Client: The target is a Rieske 2Fe-2S domain-containing protein from Myxococcota: MTWHAVAKVGDVKRGDVLAVAVAGTDIVVGLDGDRYFATQRKCVHRGGDLVEGIISRGHIICPQHGWRFSTETGKTPEPSELCLVTYAVRVVEERIEVELKEGSECPPSA

The starting binder is an antibody Fv: VH: QVQLVQSGAEVKKPGASVKVSCKASGYTDLYFEINWVRQAPGQGLEWMGWIYVLDGETNYAQKVQGRVTMTADTSTSTAYMDLRSLRSDDTAVYYCARMVYQGGYLIMDVWGQGTTVTVSS VL: DIVMTQTPLSLSVTPGQPASISCKSSQSLLIGKGNTFFYWYLQKPGQPPQLLIYKVSTRASGVPDRFSGSGSGTDFTLKISRVEAEDVGIYYCMQAIGETNTFGQGTKVEIK

Computed backbone of the complex, before any changes:
């Protein structure tokens, strides 16, 4: 798996997300407080566009039905097995880079 | 109508604990926080913490960290605030208020009626 | 924590005259896409607080248009174009950015 440069540090504002297409994969890159995160762009509930979501309390809130997903793990407090795919993020020389291996920490169904 | 109804007034001695309840009614889902806010006599509003009802995640104000526990019972749509090691300066009206994602924004619009807690020796 | 500082702390107004309340935050409340989690509340005597303004300038349902909010970044203002007897109470600003909420100290508005 390789790291992809997706943005510069200044391109992602605090509390915002940026849509990026990387190697055929649509993702969002966001800044939750001081921590960069990356997830799939489409909400797993009903396909809402997470680039239009808001970040609050360590979660990205999908605009379509208000489901919230952890920016760290992709987990939702909703009673479902759904979670967002998350990707590893790093900052190298003011570049935000994302690793496109399957990085979700969503546990399997219990 | 969406409402928050709180438990009744309490009189406590220093060192005791108090548990205030906040029951949500008229709601169709659990996608909201309950925020706890207190007001000492003649004083302003002091935020104490929030709980996200669906999963019980909490965050507490630094001033009460270590003495407060907030919980929720999803089956009854009821939030609780438990304040321990009471002191006379914990005498206040305790409010619960919901914060919800609505219309693309977070709003804190529905408040309980308040619960008076008096701590005296 | 973000400190919210209101001025004045007390305001005595002749009925029908305007009133203005300032709230300053210790750091910018502006976040991406121009969002600002900033609110005004009114606590009438003997009542719980009620939401007056959210999103800096949006009136909550049922709030008369004599109330208006403005500001950005760190400086916010609530204006009442003509104060009425029912406007008596304590006005609070609040922020909800990040992990905590904080209120201003309150501004008591009285009729003279």
């Amino acid at each position: 798996m390789t790291w992809h440069a997706v943005a510069k540090v200044g391109d992602v504002k605090r509390g915002d997300v940026l849509a990026v297409a990387v190697a055929g994969t649509d993702i969002v890159v966001g800044l939750d407080g001081d921590r960069y995160f990356a997830t799939q762009r489409k909400c797993v509930h009903r396909g809402g566009d997470l680039v239009e979501g808001i970040i609050s309390r360590g979660h990205i809130i999908c605009p379509q039905h208000g489901w919230r997903f952890s920016t760290e793990t992709g987990k939702t407090p909703e009673p479902s097995e759904l979670c967002l795919v998350t990707y590893a993020v790093r900052v190298v020389e003011e570049r935000i880079e994302v690793e496109l291996k399957e990085g979700s920490e969503c546990p399997p169904s219990a | 109508q969406v409402q928050l109804v709180q438990s009744g007034a309490e009189v406590k001695k220093p060192g005791a604990s108090v548990k205030v309840s906040c029951k949500a009614s008229g709601y169709t889902d659990l996608y909201f926080e309950i925020n706890w806010v207190r007001q000492a006599p003649g004083q302003g509003l002091e935020w104490m913490g929030w709980i996200y009802v669906l999963d019980g995640e909490t965050n507490y104000a630094q001033k009460v960290q270590g003495r407060v526990t907030m919980t929720a019972d999803t089956s009854t749509s009821t939030a609780y605030m438990d304040l321990r090691s009471l002191r006379s300066d914990d005498t206040a009206v305790y409010y619960c208020a919901r914060m919800v994602y609505q219309g693309g924004y977070l709003i804190m619009d529905v408040w309980g009626q308040g619960t008076t807690v008096t701590v005296s020796s | 924590d973000i400190v919210m500082t209101q001025t004045p702390l007390s305001l005595s107004v002749t009925p029908g005259q305007p009133a203005s309340i300032s709230c300053k935050s210790s750091q910018s409340l502006l976040i991406g896409k121009g969002n600002t989690f900033f609110y005004w509340y009114l606590q009438k005597p003997g009542q719980p607080p009620q939401l007056l303004i959210y999103k800096v300038s949006t009136r909550a349902s049922g709030v008369p248009d004599r109330f208006s909010g403005s500001g950005s970044g760190t400086d916010f203002t609530l204006k009442i174009s003509r104060v009425e007897a029912e406007d008596v109470g304590i006005y609070y600003c609040m922020q909800a950015i990040g992990e905590t909420n904080t209120f201003g100290q309150g501004t008591k508005v009285e009729i003279k």

How does it sit?

Consultant: Every structure and outcome here is computed rather than measured. With each chain numbered sequentially, target Arg57 meets heavy-chain Glu33 and Trp50 and light-chain Gly98, Glu99 and Asn101. The heavy-chain loops also cover target Ile54, Ile61, Pro77 and Glu78, while the first light-chain loop reaches target Arg14 and Asp16. This design is our initial template, the best so far against which a trial is judged.

Client: Heavy-chain Tyr52 rests against target Arg68 and Pro77. Would Y52N change binding?

Consultant: Yes, predicted binding is far weaker. No reliable pose emerges, perhaps because small, polar asparagine cannot reproduce the tyrosine ring's fit.

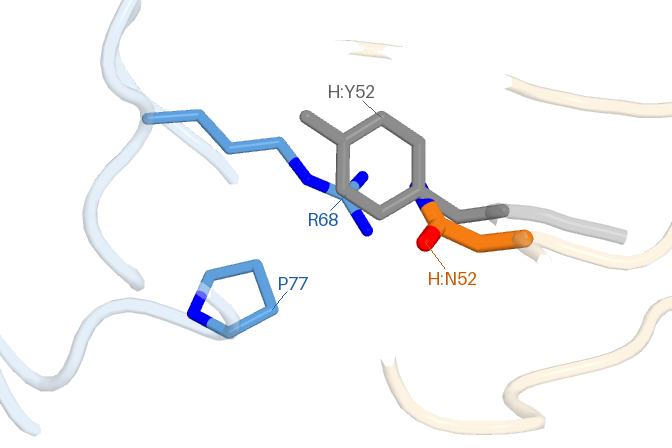
Heavy-chain Y52N near target Arg68 and Pro77, with the old side chain gray, the new one orange and target residues blue. Only one of the repeated predictions is pictured each time, with dashes for its possible hydrogen bonds; only those that persist from model to model count as bonds in the text.

Client: Heavy-chain Met99 grazes target Arg57. Is M99D neutral?

Consultant: No, it is predicted to be very detrimental, leaving the placement uncertain. Aspartate complements arginine's charge, but burying it may cost more than pairing returns.

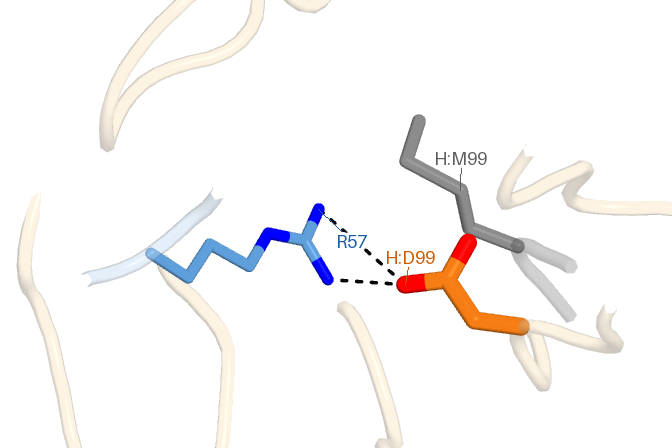
Heavy-chain M99D beside target Arg57.

Client: Light-chain Lys33 pairs with target Asp16 and hydrogen-bonds to target Val17's backbone. Light-chain Glu99 contacts target Arg57, which heavy-chain Met99 and light-chain Thr100 only brush. Evaluate heavy-chain M99A with light-chain K33N, E99S and T100Q.

Consultant: The combination is expected to underperform the template and has no dependable pose. Losing lysine's salt bridge may matter, but no replacement can be blamed individually.

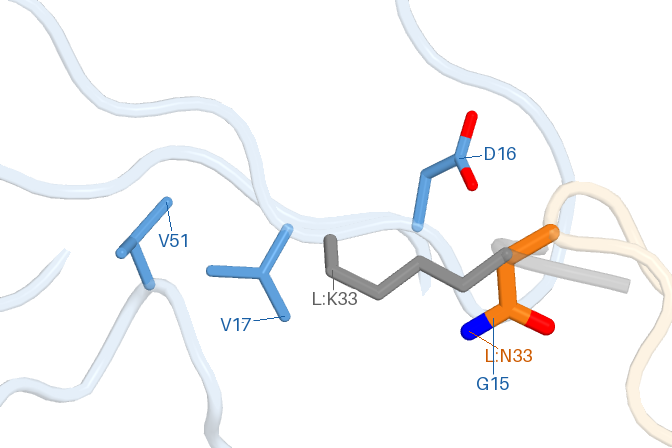
Light-chain K33N near target Asp16, Val17 and Val51.

Client: Heavy-chain Leu54 lies against target Pro77 and Glu78. Where does L54Y stand?

Consultant: Far behind the template in predicted binding, with no clear docking arrangement. Tyrosine may be too bulky for this spot.

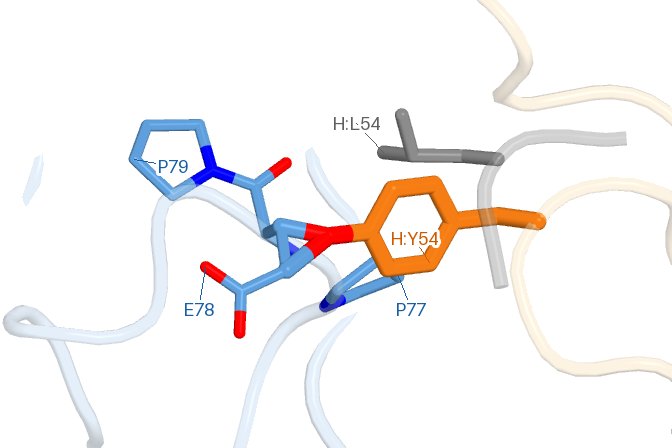
Heavy-chain L54Y near target Pro77, Glu78 and Pro79.

Client: Heavy-chain Tyr52 contacts target Arg68 and Pro77, and light-chain Ile97 skims target Arg14. Does heavy-chain Y52K with light-chain I97W cost anything?

Consultant: Yes, much predicted binding is lost, and the pose is unresolved. Lysine might repel target Arg68, although the tryptophan could also contribute.

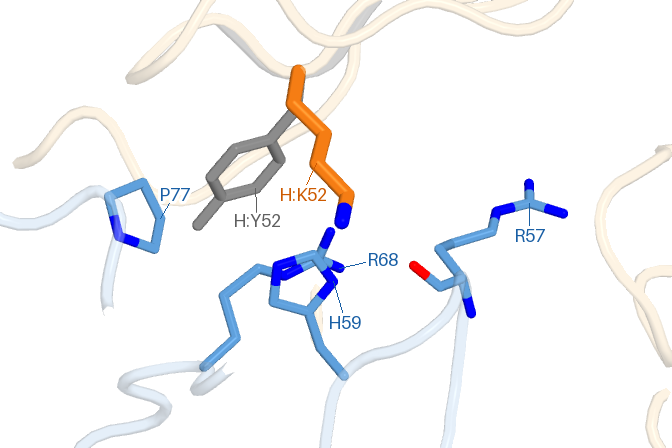
Heavy-chain Y52K laid onto the template's pose, near target Arg68 and Pro77.

Client: Given heavy-chain Met99's marginal contact with target Arg57, would M99F bind differently?

Consultant: Yes, more strongly in the prediction, so it becomes the template. Phenylalanine packs against that arginine, plausibly because a flat ring suits its flat guanidinium group.

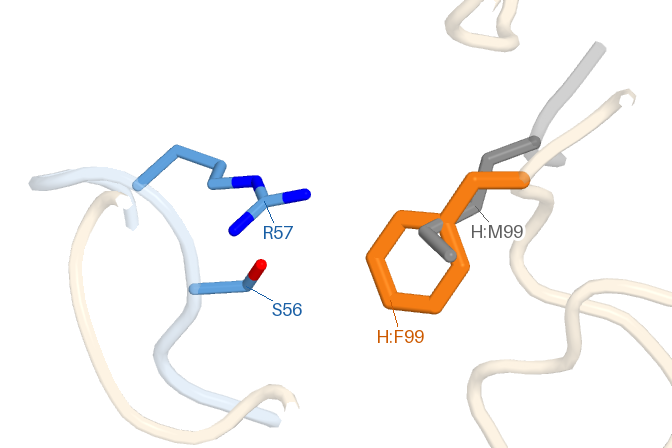
Heavy-chain M99F beside target Ser56 and Arg57.

Client: Light-chain Asn101 hydrogen-bonds to target Arg57. Is N101L neutral?

Consultant: No, it is modelled as strongly detrimental, without a trustworthy pose. Leucine is similar in size but its side chain cannot hydrogen-bond, suggesting that polarity matters here.

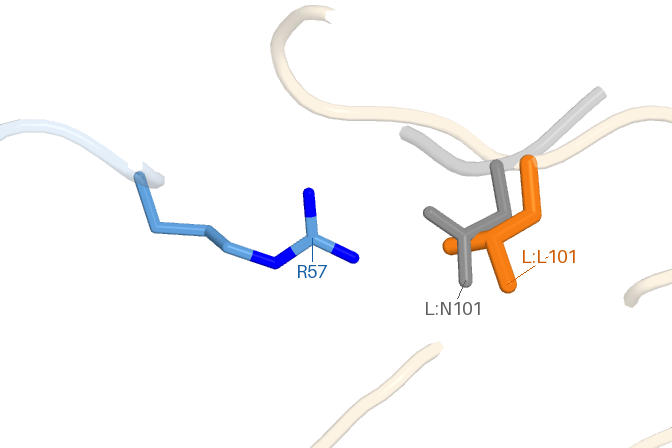
Light-chain N101L beside target Arg57.

Client: Evaluate heavy-chain Y52W, at the tyrosine lying against target Arg68 and Pro77.

Consultant: It is predicted to underperform the template. Tryptophan keeps both contacts, and heavy-chain Leu106 reaches target Ile61, but heavy-chain Tyr31 loses its hydrogen bond to target Glu78. The larger ring may shift neighbouring loops.

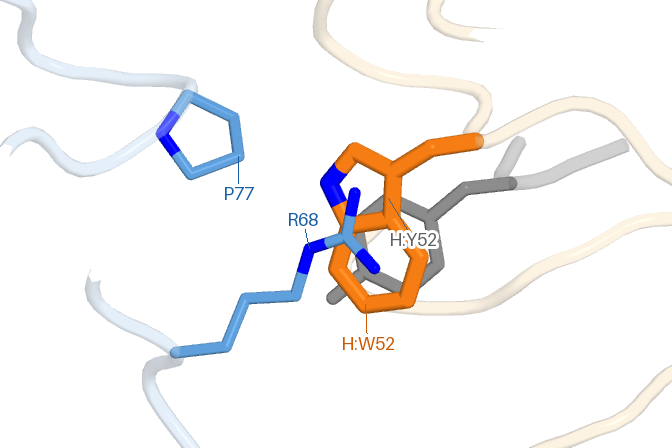
Heavy-chain Y52W near target Arg68 and Pro77.

Client: Heavy-chain Tyr101 covers target Ile54, Ile61 and Pro63. Where does Y101W stand?

Consultant: Behind the template in computed binding. Tryptophan retains those contacts and adds target Gly66, while heavy-chain Leu106 gains target Ile61. The contacts do not explain the decline.

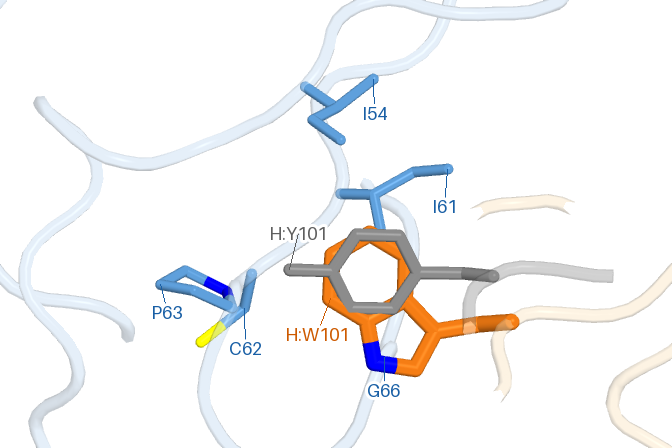
Heavy-chain Y101W near target Ile54, Ile61, Pro63 and Gly66.

Client: Heavy-chain Glu33 forms a salt bridge with target Arg57. Does E33W cost anything?

Consultant: Yes, a large loss of binding is predicted, with no convincing placement. Tryptophan removes the complementary charge and probably crowds the arginine.

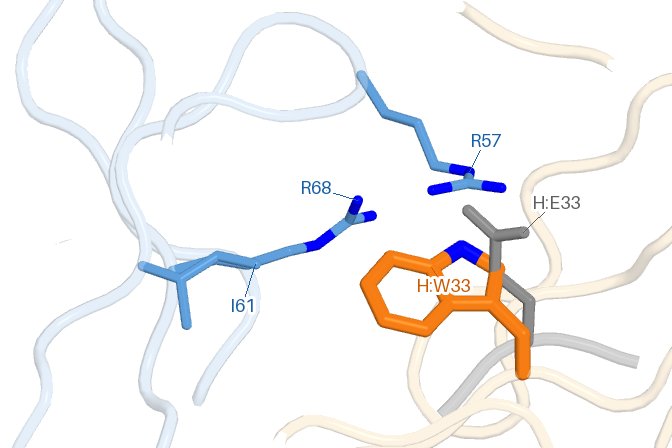
Heavy-chain E33W near target Arg57, Ile61 and Arg68.

Client: Heavy-chain Asn35 only just reaches target Arg57. Would N35L change binding?

Consultant: No, predicted binding is essentially unchanged, and the template stays. Leucine remains equally peripheral, which may explain the tolerance. Heavy-chain Glu33 gains a salt bridge to target Arg68 without evident benefit.

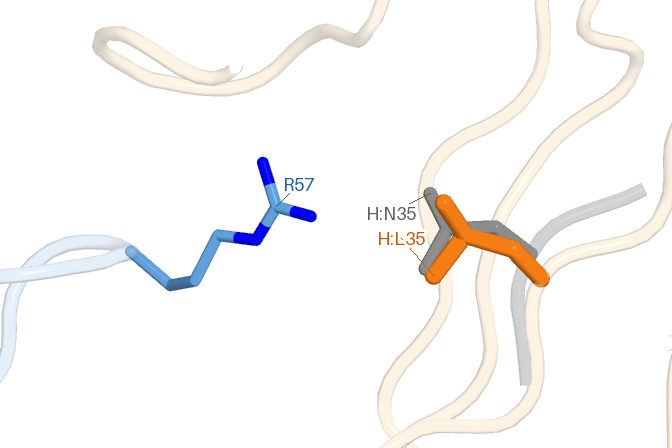
Heavy-chain N35L beside target Arg57.

Client: Heavy-chain Tyr31 packs and hydrogen-bonds with target Trp67 and Glu78, while light-chain Phe37 touches target Ile54. Is heavy-chain Y31R with light-chain F37L neutral?

Consultant: No, it is predicted to be highly beneficial, and both replacements enter the template. The arginine forms a salt bridge with target Glu78, while the leucine makes no lasting target contact. Charge pairing plausibly helps, but this trial cannot divide the credit.

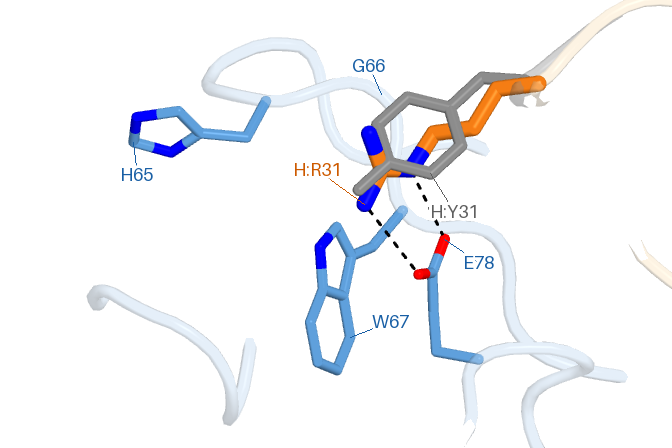
Heavy-chain Y31R near target Trp67 and Glu78.

Client: Light-chain Leu37 now has no consistent target partner. Evaluate the reversal, L37F.

Consultant: It is expected to underperform the template, although contact with target Ile54 returns. Leucine therefore contributes in its own right and stays, perhaps because a smaller side chain lets nearby loops settle better.

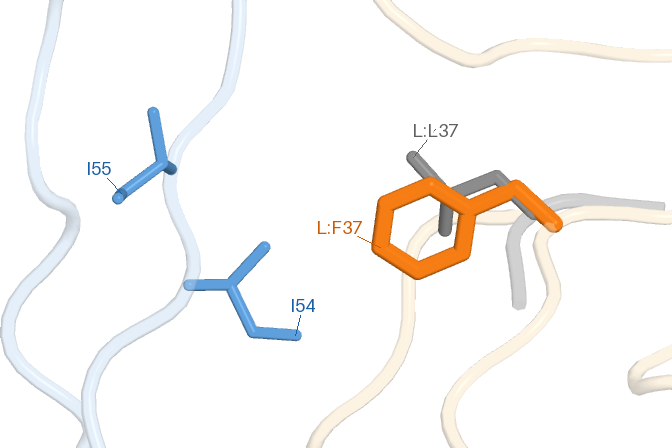
Light-chain L37F near target Ile54 and Ile55.

Client: Light-chain Gly32 lightly brushes target Arg14 and Asp16. Where does G32Y stand?

Consultant: Behind the template, as modelled. Tyrosine leans on target Lys13 and Asp16, but light-chain Lys33 loses its hydrogen bond to target Val51's backbone. Glycine may permit a loop shape that positions its neighbour well.

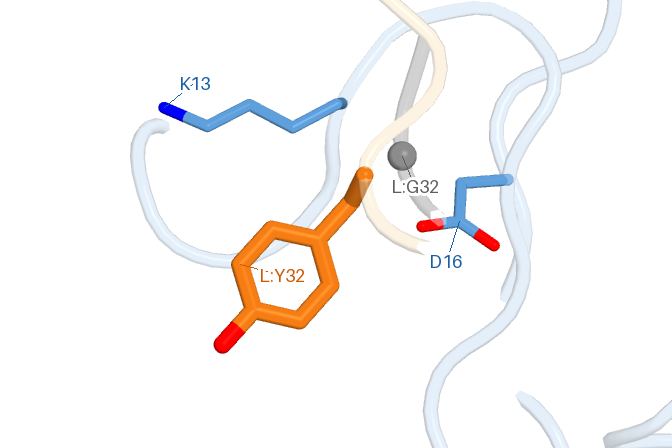
Light-chain G32Y near target Lys13 and Asp16.

Client: Heavy-chain Trp50 presses against target Arg57. Does W50D cost anything?

Consultant: Yes, predicted binding falls sharply. Aspartate forms a salt bridge with target Arg57, but heavy-chain Glu33 switches to target Arg68, and heavy-chain Phe99 loses its packing. New contacts from heavy-chain Asn59 to target Arg57 and light-chain Leu30 to target Lys13 do not compensate. The tryptophan probably helps organize the arginine's pocket.

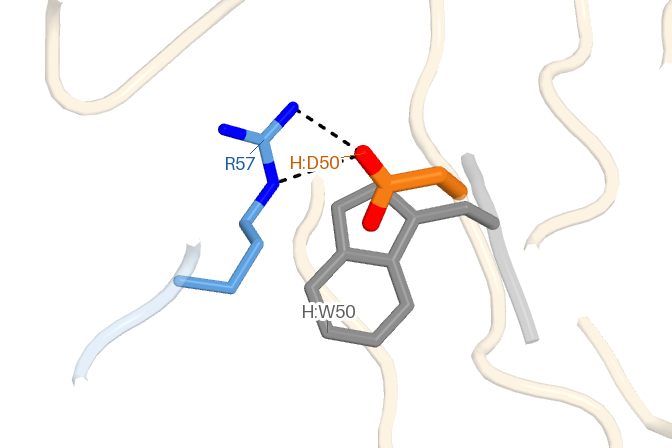
Heavy-chain W50D beside target Arg57.

Client: Heavy-chain Tyr105 grazes target Ile54, and light-chain Ile97 has no stable target contact. Light-chain Gly98's backbone hydrogen-bonds to target Arg57, while light-chain Glu99 touches that arginine and hydrogen-bonds to target Gly58's backbone. Would heavy-chain Y105T with light-chain I97L, G98E and E99W change binding?

Consultant: Yes, stronger binding is predicted, and all four are kept. Light-chain Glu98 forms a salt bridge with target Arg14 and backbone hydrogen bonds with target Arg57. Light-chain Trp99 lies over target Arg57 and Gly58. Heavy-chain Thr105 and light-chain Leu97 merely skim target Ile54 and Arg14, respectively. The added charge pair and aromatic cover may explain the gain, but neither is tested alone.

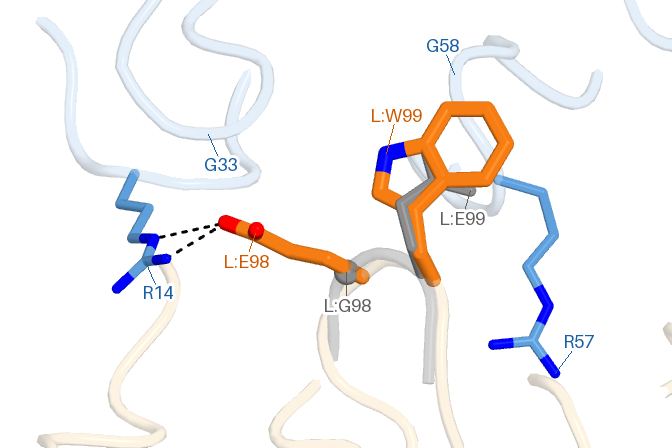
Light-chain G98E and E99W near target Arg14, Arg57 and Gly58.

Client: Which design is best overall?

Consultant: The one from that trial: VH: QVQLVQSGAEVKKPGASVKVSCKASGYTDLRFEINWVRQAPGQGLEWMGWIYVLDGETNYAQKVQGRVTMTADTSTSTAYMDLRSLRSDDTAVYYCARFVYQGGTLIMDVWGQGTTVTVSS VL: DIVMTQTPLSLSVTPGQPASISCKSSQSLLIGKGNTLFYWYLQKPGQPPQLLIYKVSTRASGVPDRFSGSGSGTDFTLKISRVEAEDVGIYYCMQALEWTNTFGQGTKVEIK

It carries heavy-chain Y31R, M99F and Y105T with light-chain F37L, I97L, G98E and E99W. Its predicted binding is far better than the starting design's, and its interface is modelled with confidence.

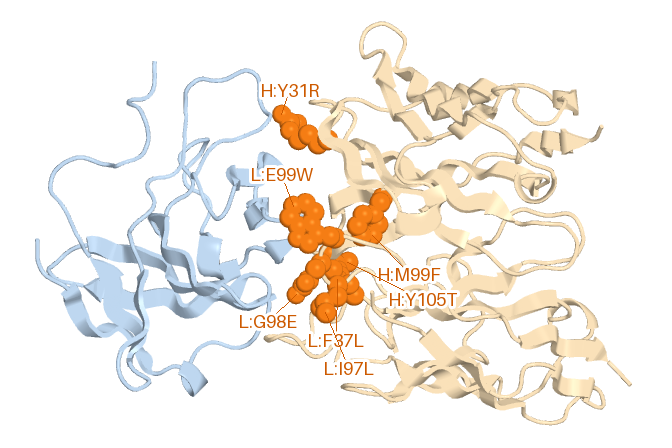
The final complex, target pale blue and binder pale orange, with side chains that differ from the start as orange spheres.

Client: What does this target want from a binder?

Consultant: The predictions favor enclosing target Arg57 with aromatic and polar partners: heavy-chain Trp50 and Phe99 for packing, heavy-chain Glu33 for charge, and light-chain Asn101 for a hydrogen bond. Around that pocket, they favor heavy-chain Tyr52 and Leu54 against target Pro77, heavy-chain Tyr101 on the hydrophobic patch at target Ile54 and Ile61, and light-chain Gly32 and Leu37 over aromatic alternatives.

The best design also pairs heavy-chain Arg31 with target Glu78, light-chain Lys33 with target Asp16, and light-chain Glu98 with target Arg14, and adds light-chain Trp99 over target Arg57. Support for these comes only from combined replacements.

The predictions argue against adding acids at heavy-chain positions 50 and 99, removing target Arg57's polar partners, or enlarging heavy-chain residues 52, 54 and 101. Extra contact alone does not reliably improve predicted binding.